The target is a DUF5659 domain-containing protein from Bacillaceae.

Target sequence: MSVNNIKNQLKTLCYYNNCEITHTFSKDGHPFLKVCCLKNTKTLQVTFVACQTIEYYEDVTKAASIIEKLINE

Starting antibody Fv, with heavy chain (HC) and light chain (LC) each numbered sequentially: VH: QVQLVQSGAEVKKPGASVKVSCKAFGYTFTDSGIHWVRQAPGQGLEWVGWILIRYGKTNYAQKFQGRVTMTRDTSISTAYMELSRLRSDDTAVYYCARPDEVDIGDMIWGQGTMVTVSS VL: DIQMTQSPSSVSASVGDRVTIACRASESIDDALNWYQQRPGKAPQLLIYAASNLQSGVPSRFSGSGSGTDFTLTINSLQPEDFATYYCQQNIRGKWTFGGGTKLEIK

Predicted starting complex, target first:
């Protein structure tokens, strides 16, 4: 999945920014990351499914680059 | 159905090591990570670390860095936590836990393993 | 590692009371805070996730609030089955940290 496709998906999440829409990115055929945009913010919440830990990103471009790198390794 | 079954209680002397096992049932073992959490008698919960089963990647609380090793054997669906250079304040019940696939954010816990460190 | 300071360490209250428990993080954790209930001899059970979201099956008398560094668990109209120890737990940036716990004793 390309960085541009990921970036567009993240922009869509922030457009609806109420955490009601969550996007799941897969790695090796399994759910890997769950992403939503926090209500009334531009902050992306990224949940690592396997270890149940969270990262926050304020910049959609940075988040898309990091996600692309993680899912394609 | 989904279940984590841990090895039996251990009694150790100071300076020894202990290796606790956690056998997974009812799911594809490589799909989830395993956390280890301990609780000394009458005390609070203390996170030890996690292991990502598929990749073997670990992350430990700073307190345990250098004394703990988490591993797994995917051929028998079993995770391990080894704690070395034991001391009396390592006496605790040690739990393994994994994320609950049905209720995201909740955990499925093993029954616990009592480790007693005494001279 | 991020430290979680929980207060009070214990509280005694009567059935029907409102109880609040505070949790403070040593640095901002945004909303990455969970609350667990542990009954004697049992494994911890999740009550609240992401600071304020009630886990499925948890009674509505439980609520969570806060963001950043200061968080509160509130139990409205305390019930006999709420006798337990309560832990906050942060899960930001690859690690977990539990608070020291609050033992709730019902008079």
């Amino acid at each position: 999945m390309s960085v541009n496709n990921i970036k567009n998906q993240l922009k869509t999440l922030c457009y609806y920014n109420n955490c009601e829409i969550t996007h799941t990115f897969s790695k090796d055929g399994h759910p890997f990351l769950k992403v939503c945009c926090l209500k009334n913010t531009k902050t992306l919440q990224v949940t690592f499914v396997a270890c149940q830990t969270i990262e926050y990103y304020e910049d959609v471009t940075k988040a898309a680059s990091i996600i692309e790198k993680l899912i394609n390794e | 159905q989904v279940q984590l079954v841990q090895s039996g209680a251990e009694v150790k002397k100071p300076g020894a090591s202990v290796k606790v096992s956690c056998k997974a049932f009812g799911y594809t073992f490589t799909d989830s990570g395993i956390h280890w959490v301990r609780q000394a008698p009458g005390q609070g919960l203390e996170w030890v670390g996690w292991i990502l089963i598929r990749y073997g990647k670990t992350n430990y609380a700073q307190k345990f860095q250098g004394r703990v090793t988490m591993t797994r054997d995917t051929s028998i669906s079993t995770a391990y936590m080894e704690l070395s250079r034991l001391r009396s304040d390592d006496t605790a019940v040690y739990y393994c836990a994994r994320p609950d696939e049905v209720d995201i954010g909740d955990m499925i816990w093993g029954q616990g393993t009592m480790v007693t460190v005494s001279s | 590692d991020i430290q979680m300071t929980q207060s009070p360490s214990s509280v005694s209250a009567s059935v029907g009371d409102r109880v609040t428990i505070a949790c403070r993080a040593s640095e901002s954790i945004d909303d990455a805070l969970n609350w667990y209930q542990q009954r004697p001899g049992k494994a911890p059970q999740l009550l609240i996730y992401a600071a304020s979201n009630l886990q499925s099956g948890v009674p509505s008398r439980f609520s969570g609030s806060g963001s950043g560094t200061d968080f509160t668990l509130t139990i409205n109209s305390l019930q006999p089955e709420d006798f337990a120890t309560y832990y906050c737990q942060q899960n930001i940036r690859g690690k977990w940290t539990f608070g020291g716990g609050t033992k709730l004793e019902i008079k």

All structures and binding effects here are computed rather than measured, and may be mistaken.

Relative to the starting design, HC Leu52Asp greatly strengthens the predicted association with the target. The starting antibody cannot be placed reliably, whereas this variant settles into a defined position, with Asp52 of CDR-H2 grazing target Ala50 and Cys51. Such light contact does not explain so large a gain. The variant becomes the current lead.

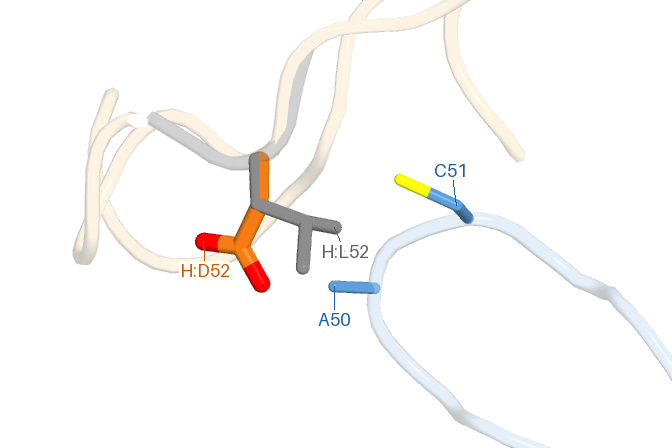
HC Leu52Asp is shown near target Ala50 and Cys51, with the old side chain gray, the new one orange and target residues blue. These views use one predicted model apiece and draw its polar contacts as dashes; the text counts only contacts that most of the models share.

For this binder, HC Arg54Asn is predicted to hinder binding severely. In the current lead, Arg54 of CDR-H2 lies against target His30 and hydrogen-bonds to it. With asparagine, no dependable binding mode emerges, perhaps because the shorter side chain cannot reach the histidine. Arg54 stays.

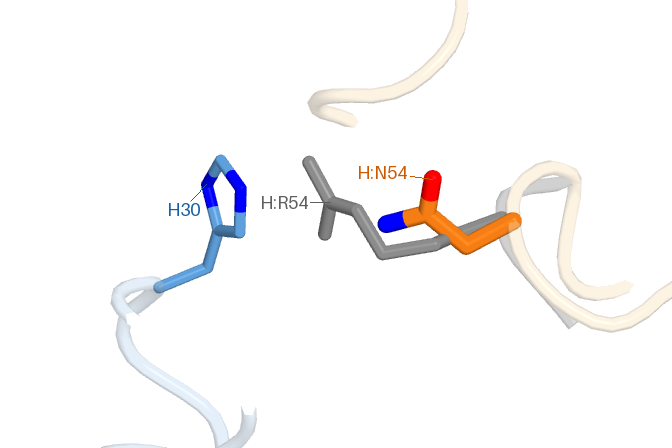
HC Arg54Asn is overlaid on the current lead's pose beside target His30.

The next mutation is LC Asn91Phe, and the computed outcome is a steep decline in binding. Asn91 of CDR-L3 sits along a target strand, hydrogen-bonding to the backbone of Gln52, pairing backbone to backbone with Ile54 and resting against that residue. The variant's placement is uncertain. Phenylalanine has no polar group to offer, and its ring may crowd the strand, so it is rejected.

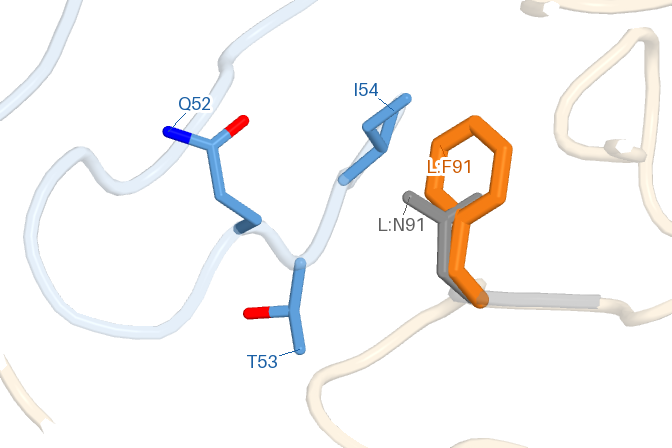
LC Asn91Phe is superimposed on the current lead's pose with target Gln52, Thr53 and Ile54.

What HC Gly33Pro does to predicted binding is weaken it sharply. Gly33 of CDR-H1 shares a main-chain hydrogen bond with target Ala50, while the proline variant yields no trustworthy complex. Proline lacks a backbone NH and restricts the shape of the chain, either of which could upset this pairing. Glycine is kept.

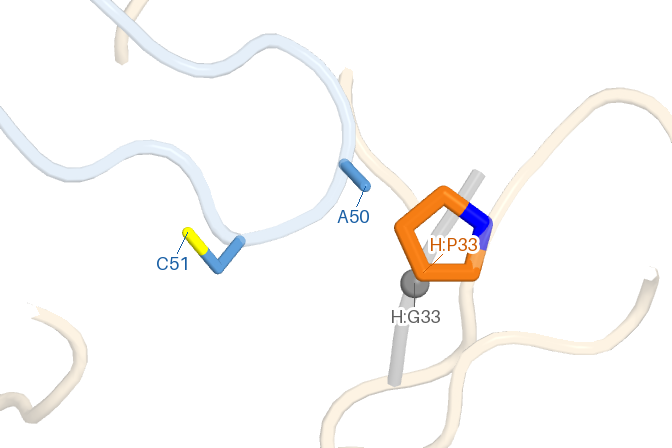
HC Gly33Pro appears beside target Ala50 and Cys51.

When LC Asp31Asn and LC Asn91His are applied together, binding is expected to weaken greatly. In the current lead, Asp31 of CDR-L1 only brushes target Leu38 and Tyr56, while LC Asn91 is bonded to the target strand. The double variant has no reliable orientation and is set aside. Histidine is the likelier culprit, given the close fit it must enter, but this variant alone cannot separate the mutations.

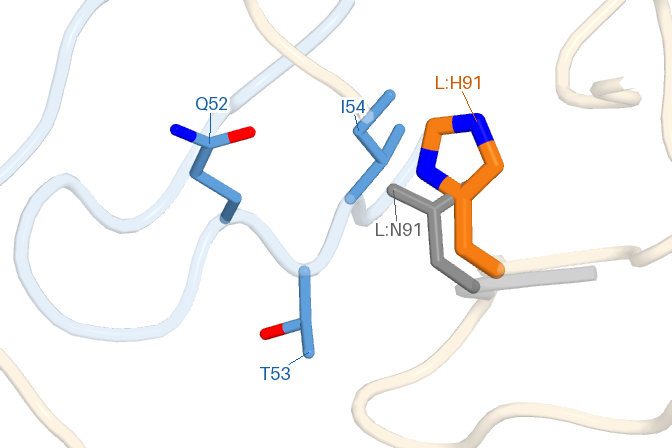
LC Asn91His is shown with target Gln52, Thr53 and Ile54.

Compared with the current lead, LC Asp31Gly with LC Asn91Glu makes the modelled association much weaker. Again the antibody cannot be positioned with confidence. Glutamate is longer than asparagine and its charged side chain cannot donate a hydrogen bond, so it may suit the backbone of target Gln52 poorly. Glycine could also loosen CDR-L1 near target Tyr56. Neither mutation is kept.

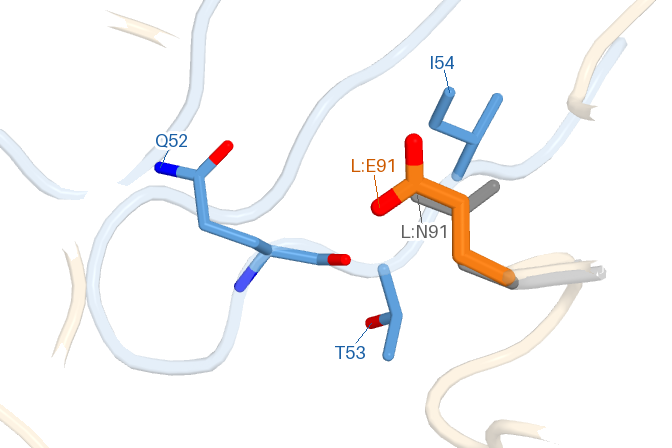
LC Asn91Glu is laid over the current lead's pose next to target Gln52, Thr53 and Ile54.

In this antibody, HC Tyr55Glu strongly hinders predicted binding. Tyr55 of CDR-H2 leans on target Lys27 and hydrogen-bonds to target Asp28, whereas glutamate finds no lasting partner, plausibly because Asp28 repels it. Nearby, HC Arg54 stops packing against target His30. HC Asp31 gains a hydrogen bond to that histidine and HC Trp50 engages target Ala50, but these do not make up the loss. Tyrosine remains.

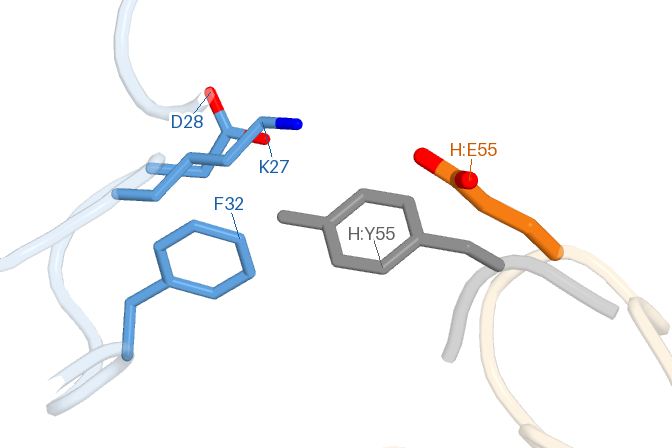
HC Tyr55Glu is drawn with target Lys27, Asp28 and Phe32.

Another variant carries HC Asp52Pro, and the result is a large drop in computed binding. Asp52 only skims target Ala50 and Cys51, yet with proline the whole complex becomes uncertain. Lost contacts hardly account for this, and a distortion of CDR-H2 is one possible cause. Asp52 is retained.

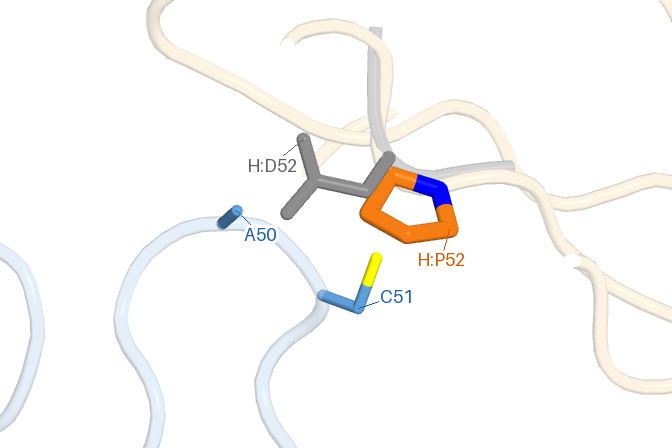
HC Asp52Pro is overlaid on the current lead's pose near target Ala50 and Cys51.

What LC Asp31Asn alone does to predicted binding is leave it about as it is. The faint contacts with target Leu38 and Tyr56 give way to a hydrogen bond from the Asn31 backbone to Tyr56, and the current lead stands. Since this mutation is tolerated by itself, the earlier decline with LC Asn91His most likely comes from the histidine.

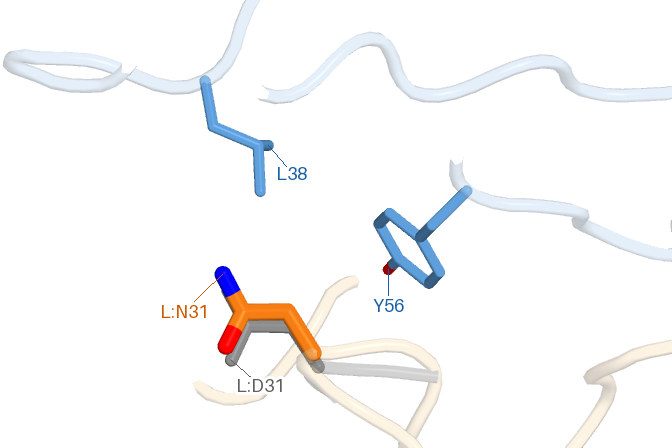
LC Asp31Asn appears with target Leu38 and Tyr56.

With HC Arg54Ser applied, the hold on the target is expected to weaken drastically. No convincing arrangement replaces the one in which arginine packs and hydrogen-bonds at target His30. Serine and asparagine are both polar and both fare badly, which suggests that this position needs the reach of arginine or its flat, charged tip. The mutation is dropped.

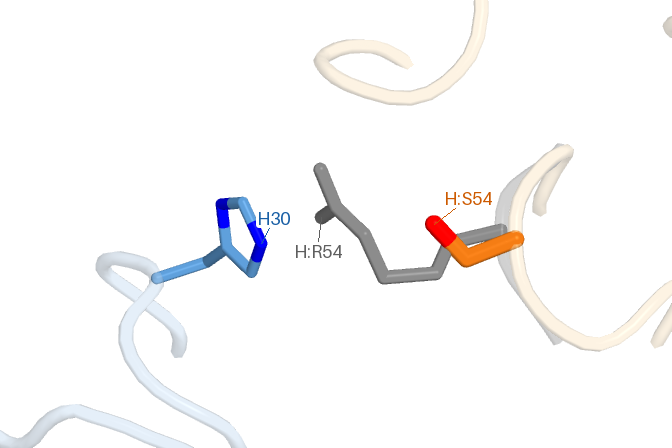
HC Arg54Ser is superimposed on the current lead's pose at target His30.

Relative to the current lead, LC Asp30Tyr strengthens the computed association. Aspartate at this CDR-L1 position rests against target Tyr56. Tyrosine keeps that contact, extends to target Thr43 and hydrogen-bonds to target Glu58. A broad ring with a donor hydroxyl probably suits this patch better than a carboxylate near another acid.

The surroundings adjust too. HC Trp50 now meets target Thr53, HC Tyr55 meets target Phe32, and LC Asp31 hydrogen-bonds to target Tyr56, while LC Ala32 gives up its packing with target Ile54 and its backbone bond to Tyr56. This variant becomes the current lead.

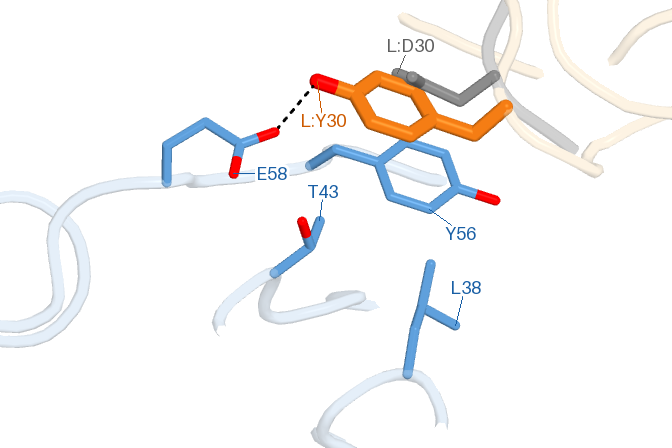
LC Asp30Tyr is shown among target Leu38, Thr43, Tyr56 and Glu58.

For this binder, HC Glu101Gln is predicted to be roughly neutral. Glu101 of CDR-H3 has no persistent contact with the target, and glutamine adds a hydrogen bond to the backbone of target Val49. That bond may merely replace one made with water. The mutation is not carried forward.

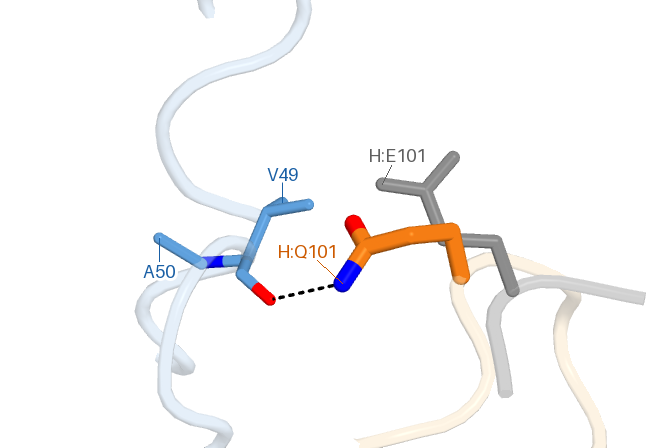
HC Glu101Gln is drawn beside target Val49 and Ala50.

LC Ile29Val and LC Trp96Phe are introduced together, and the outcome is an improvement in predicted binding. Position 29 of CDR-L1 just grazes target Tyr56 with either side chain. In CDR-L3, Trp96 makes glancing contact with target Cys51, Gln52 and Thr53, whereas Phe96 settles against Thr53, and HC Trp50 loses its own packing there. The smaller ring may fit better, although neither mutation is tested alone. Both enter the current lead.

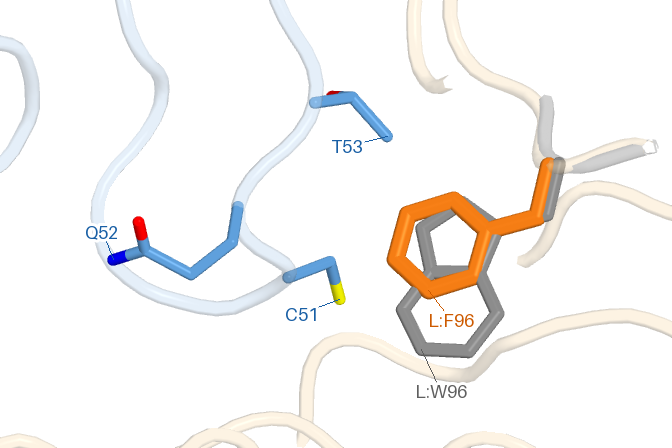
LC Trp96Phe appears with target Cys51, Gln52 and Thr53.

The effect of LC Ala32Asp on modelled binding is to weaken it greatly. Ala32 of CDR-L1 is tucked against target Tyr56. With aspartate the antibody shifts, leaving the new residue in slight contact with target Asn17 and breaking the hydrogen bond between HC Arg54 and target His30. The original site probably cannot accommodate a larger, charged group, and alanine stays.

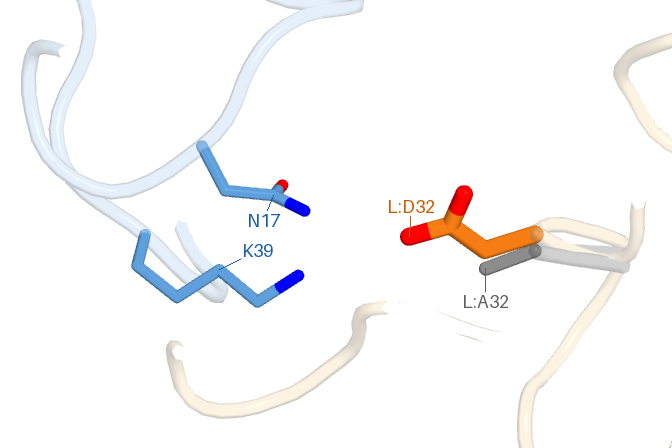
LC Ala32Asp is shown with target Asn17 and Lys39, with the current lead laid onto the variant's pose.

When HC Asp31Lys and HC Tyr55Lys are combined, binding is expected to weaken. Position 31 of CDR-H1 loses its marginal contact with target His30. HC Lys55 forms a salt bridge with target Asp28, but lacks the tyrosine's packing against target Lys27 and Phe32 and its bond to the Lys27 backbone. Charge pairing seems not to repay these losses, though either mutation could contribute. Both are discarded.

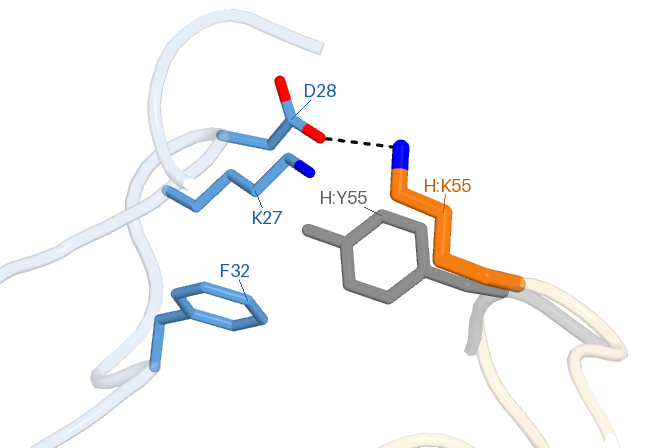
HC Tyr55Lys is drawn near target Lys27, Asp28 and Phe32.

Against the current lead, HC Ile51Asn with HC Tyr55Leu leaves the predicted association about the same. Position 51 of CDR-H2 stays in light contact with target Cys51. HC Leu55 only brushes target Lys27 and Phe32, and the tyrosine's hydrogen bonds are gone, so the contacts do not explain the tolerance. An uncharged, hydrophobic side chain may be enough here, or Asn51 may compensate. The current lead is unchanged.

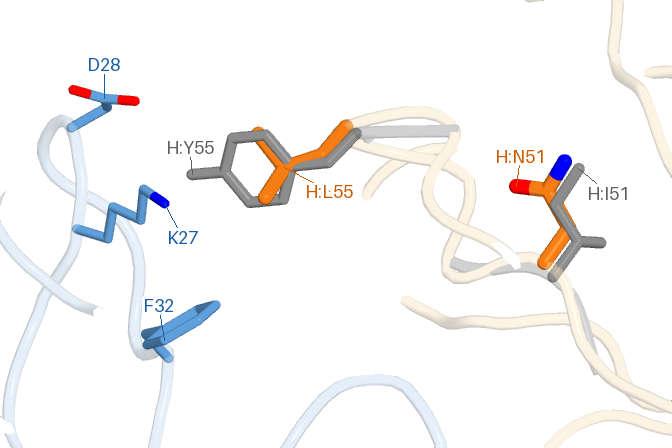
HC Tyr55Leu and HC Ile51Asn are shown with target Lys27, Asp28 and Phe32.

In this antibody, LC Asn91Asp with LC Lys95Leu hinders computed binding. Asp91 preserves the backbone pairing and packing with target Ile54 but loses the bond to the backbone of target Gln52, as might follow from removing the amide donor. Position 95, also in CDR-L3, scarcely meets target Thr53 in either form. Packing is also lost between HC His35 and target Cys51, and between LC Phe96 and target Thr53. The contacts point toward Asp91 without isolating it, and neither mutation is adopted.

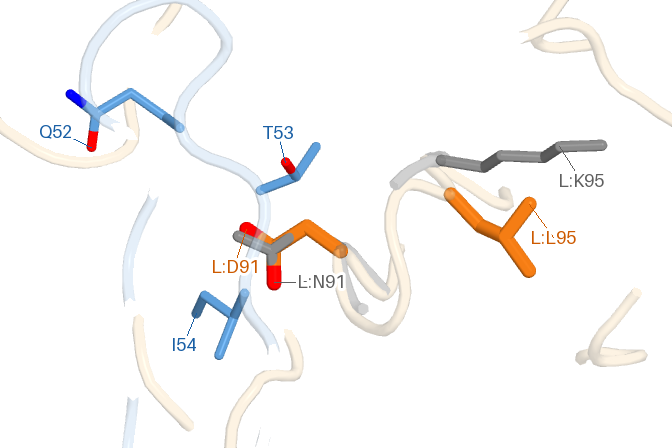
LC Asn91Asp and LC Lys95Leu appear beside target Gln52, Thr53 and Ile54.

The best design of the series carries HC Leu52Asp, LC Ile29Val, LC Asp30Tyr and LC Trp96Phe. It ranks far above the start in predicted binding, and its interface is modelled with confidence.

Final sequence: VH: QVQLVQSGAEVKKPGASVKVSCKAFGYTFTDSGIHWVRQAPGQGLEWVGWIDIRYGKTNYAQKFQGRVTMTRDTSISTAYMELSRLRSDDTAVYYCARPDEVDIGDMIWGQGTMVTVSS VL: DIQMTQSPSSVSASVGDRVTIACRASESVYDALNWYQQRPGKAPQLLIYAASNLQSGVPSRFSGSGSGTDFTLTINSLQPEDFATYYCQQNIRGKFTFGGGTKLEIK

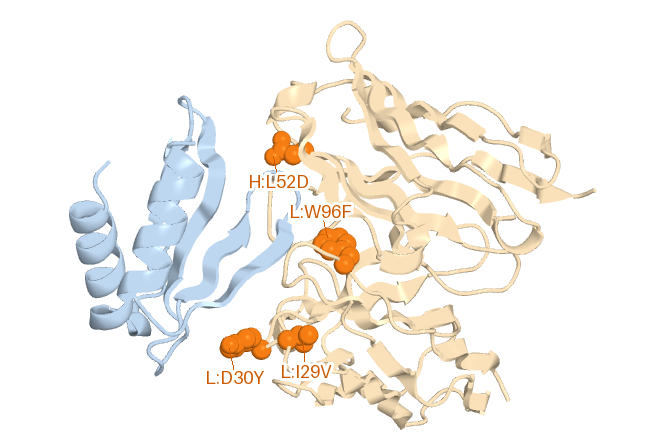
The whole final complex is shown with the target pale blue, the binder pale orange and the side chains that differ from the start as orange spheres.

The predictions favor a binder that hydrogen-bonds to the target's backbone from Ala50 to Ile54. HC Gly33 pairs with Ala50, HC His35 bonds to Cys51, and LC Asn91 and LC Arg93 pair with Ile54. LC position 91 appears to need a small, neutral amide that also reaches target Gln52, since every variant replacing it ranks lower. HC Trp50, HC Pro99, LC Ile92 and LC Phe96 supply the surrounding packing, with Phe96 favored in combination with LC Val29. At HC position 52, aspartate is much preferred to leucine or proline.

Around target Tyr56, the predictions favor tyrosine at LC position 30, reaching target Thr43 and Glu58, and a small alanine at LC position 32. Around target Lys27 to Phe32, they favor a long arginine at HC position 54 and an uncharged packing residue at HC position 55, either tyrosine or, alongside HC Asn51, leucine. They argue against proline at HC position 33 or 52, short polar residues at HC position 54, bulk or charge at LC position 91, and acids at HC position 55 or LC position 32.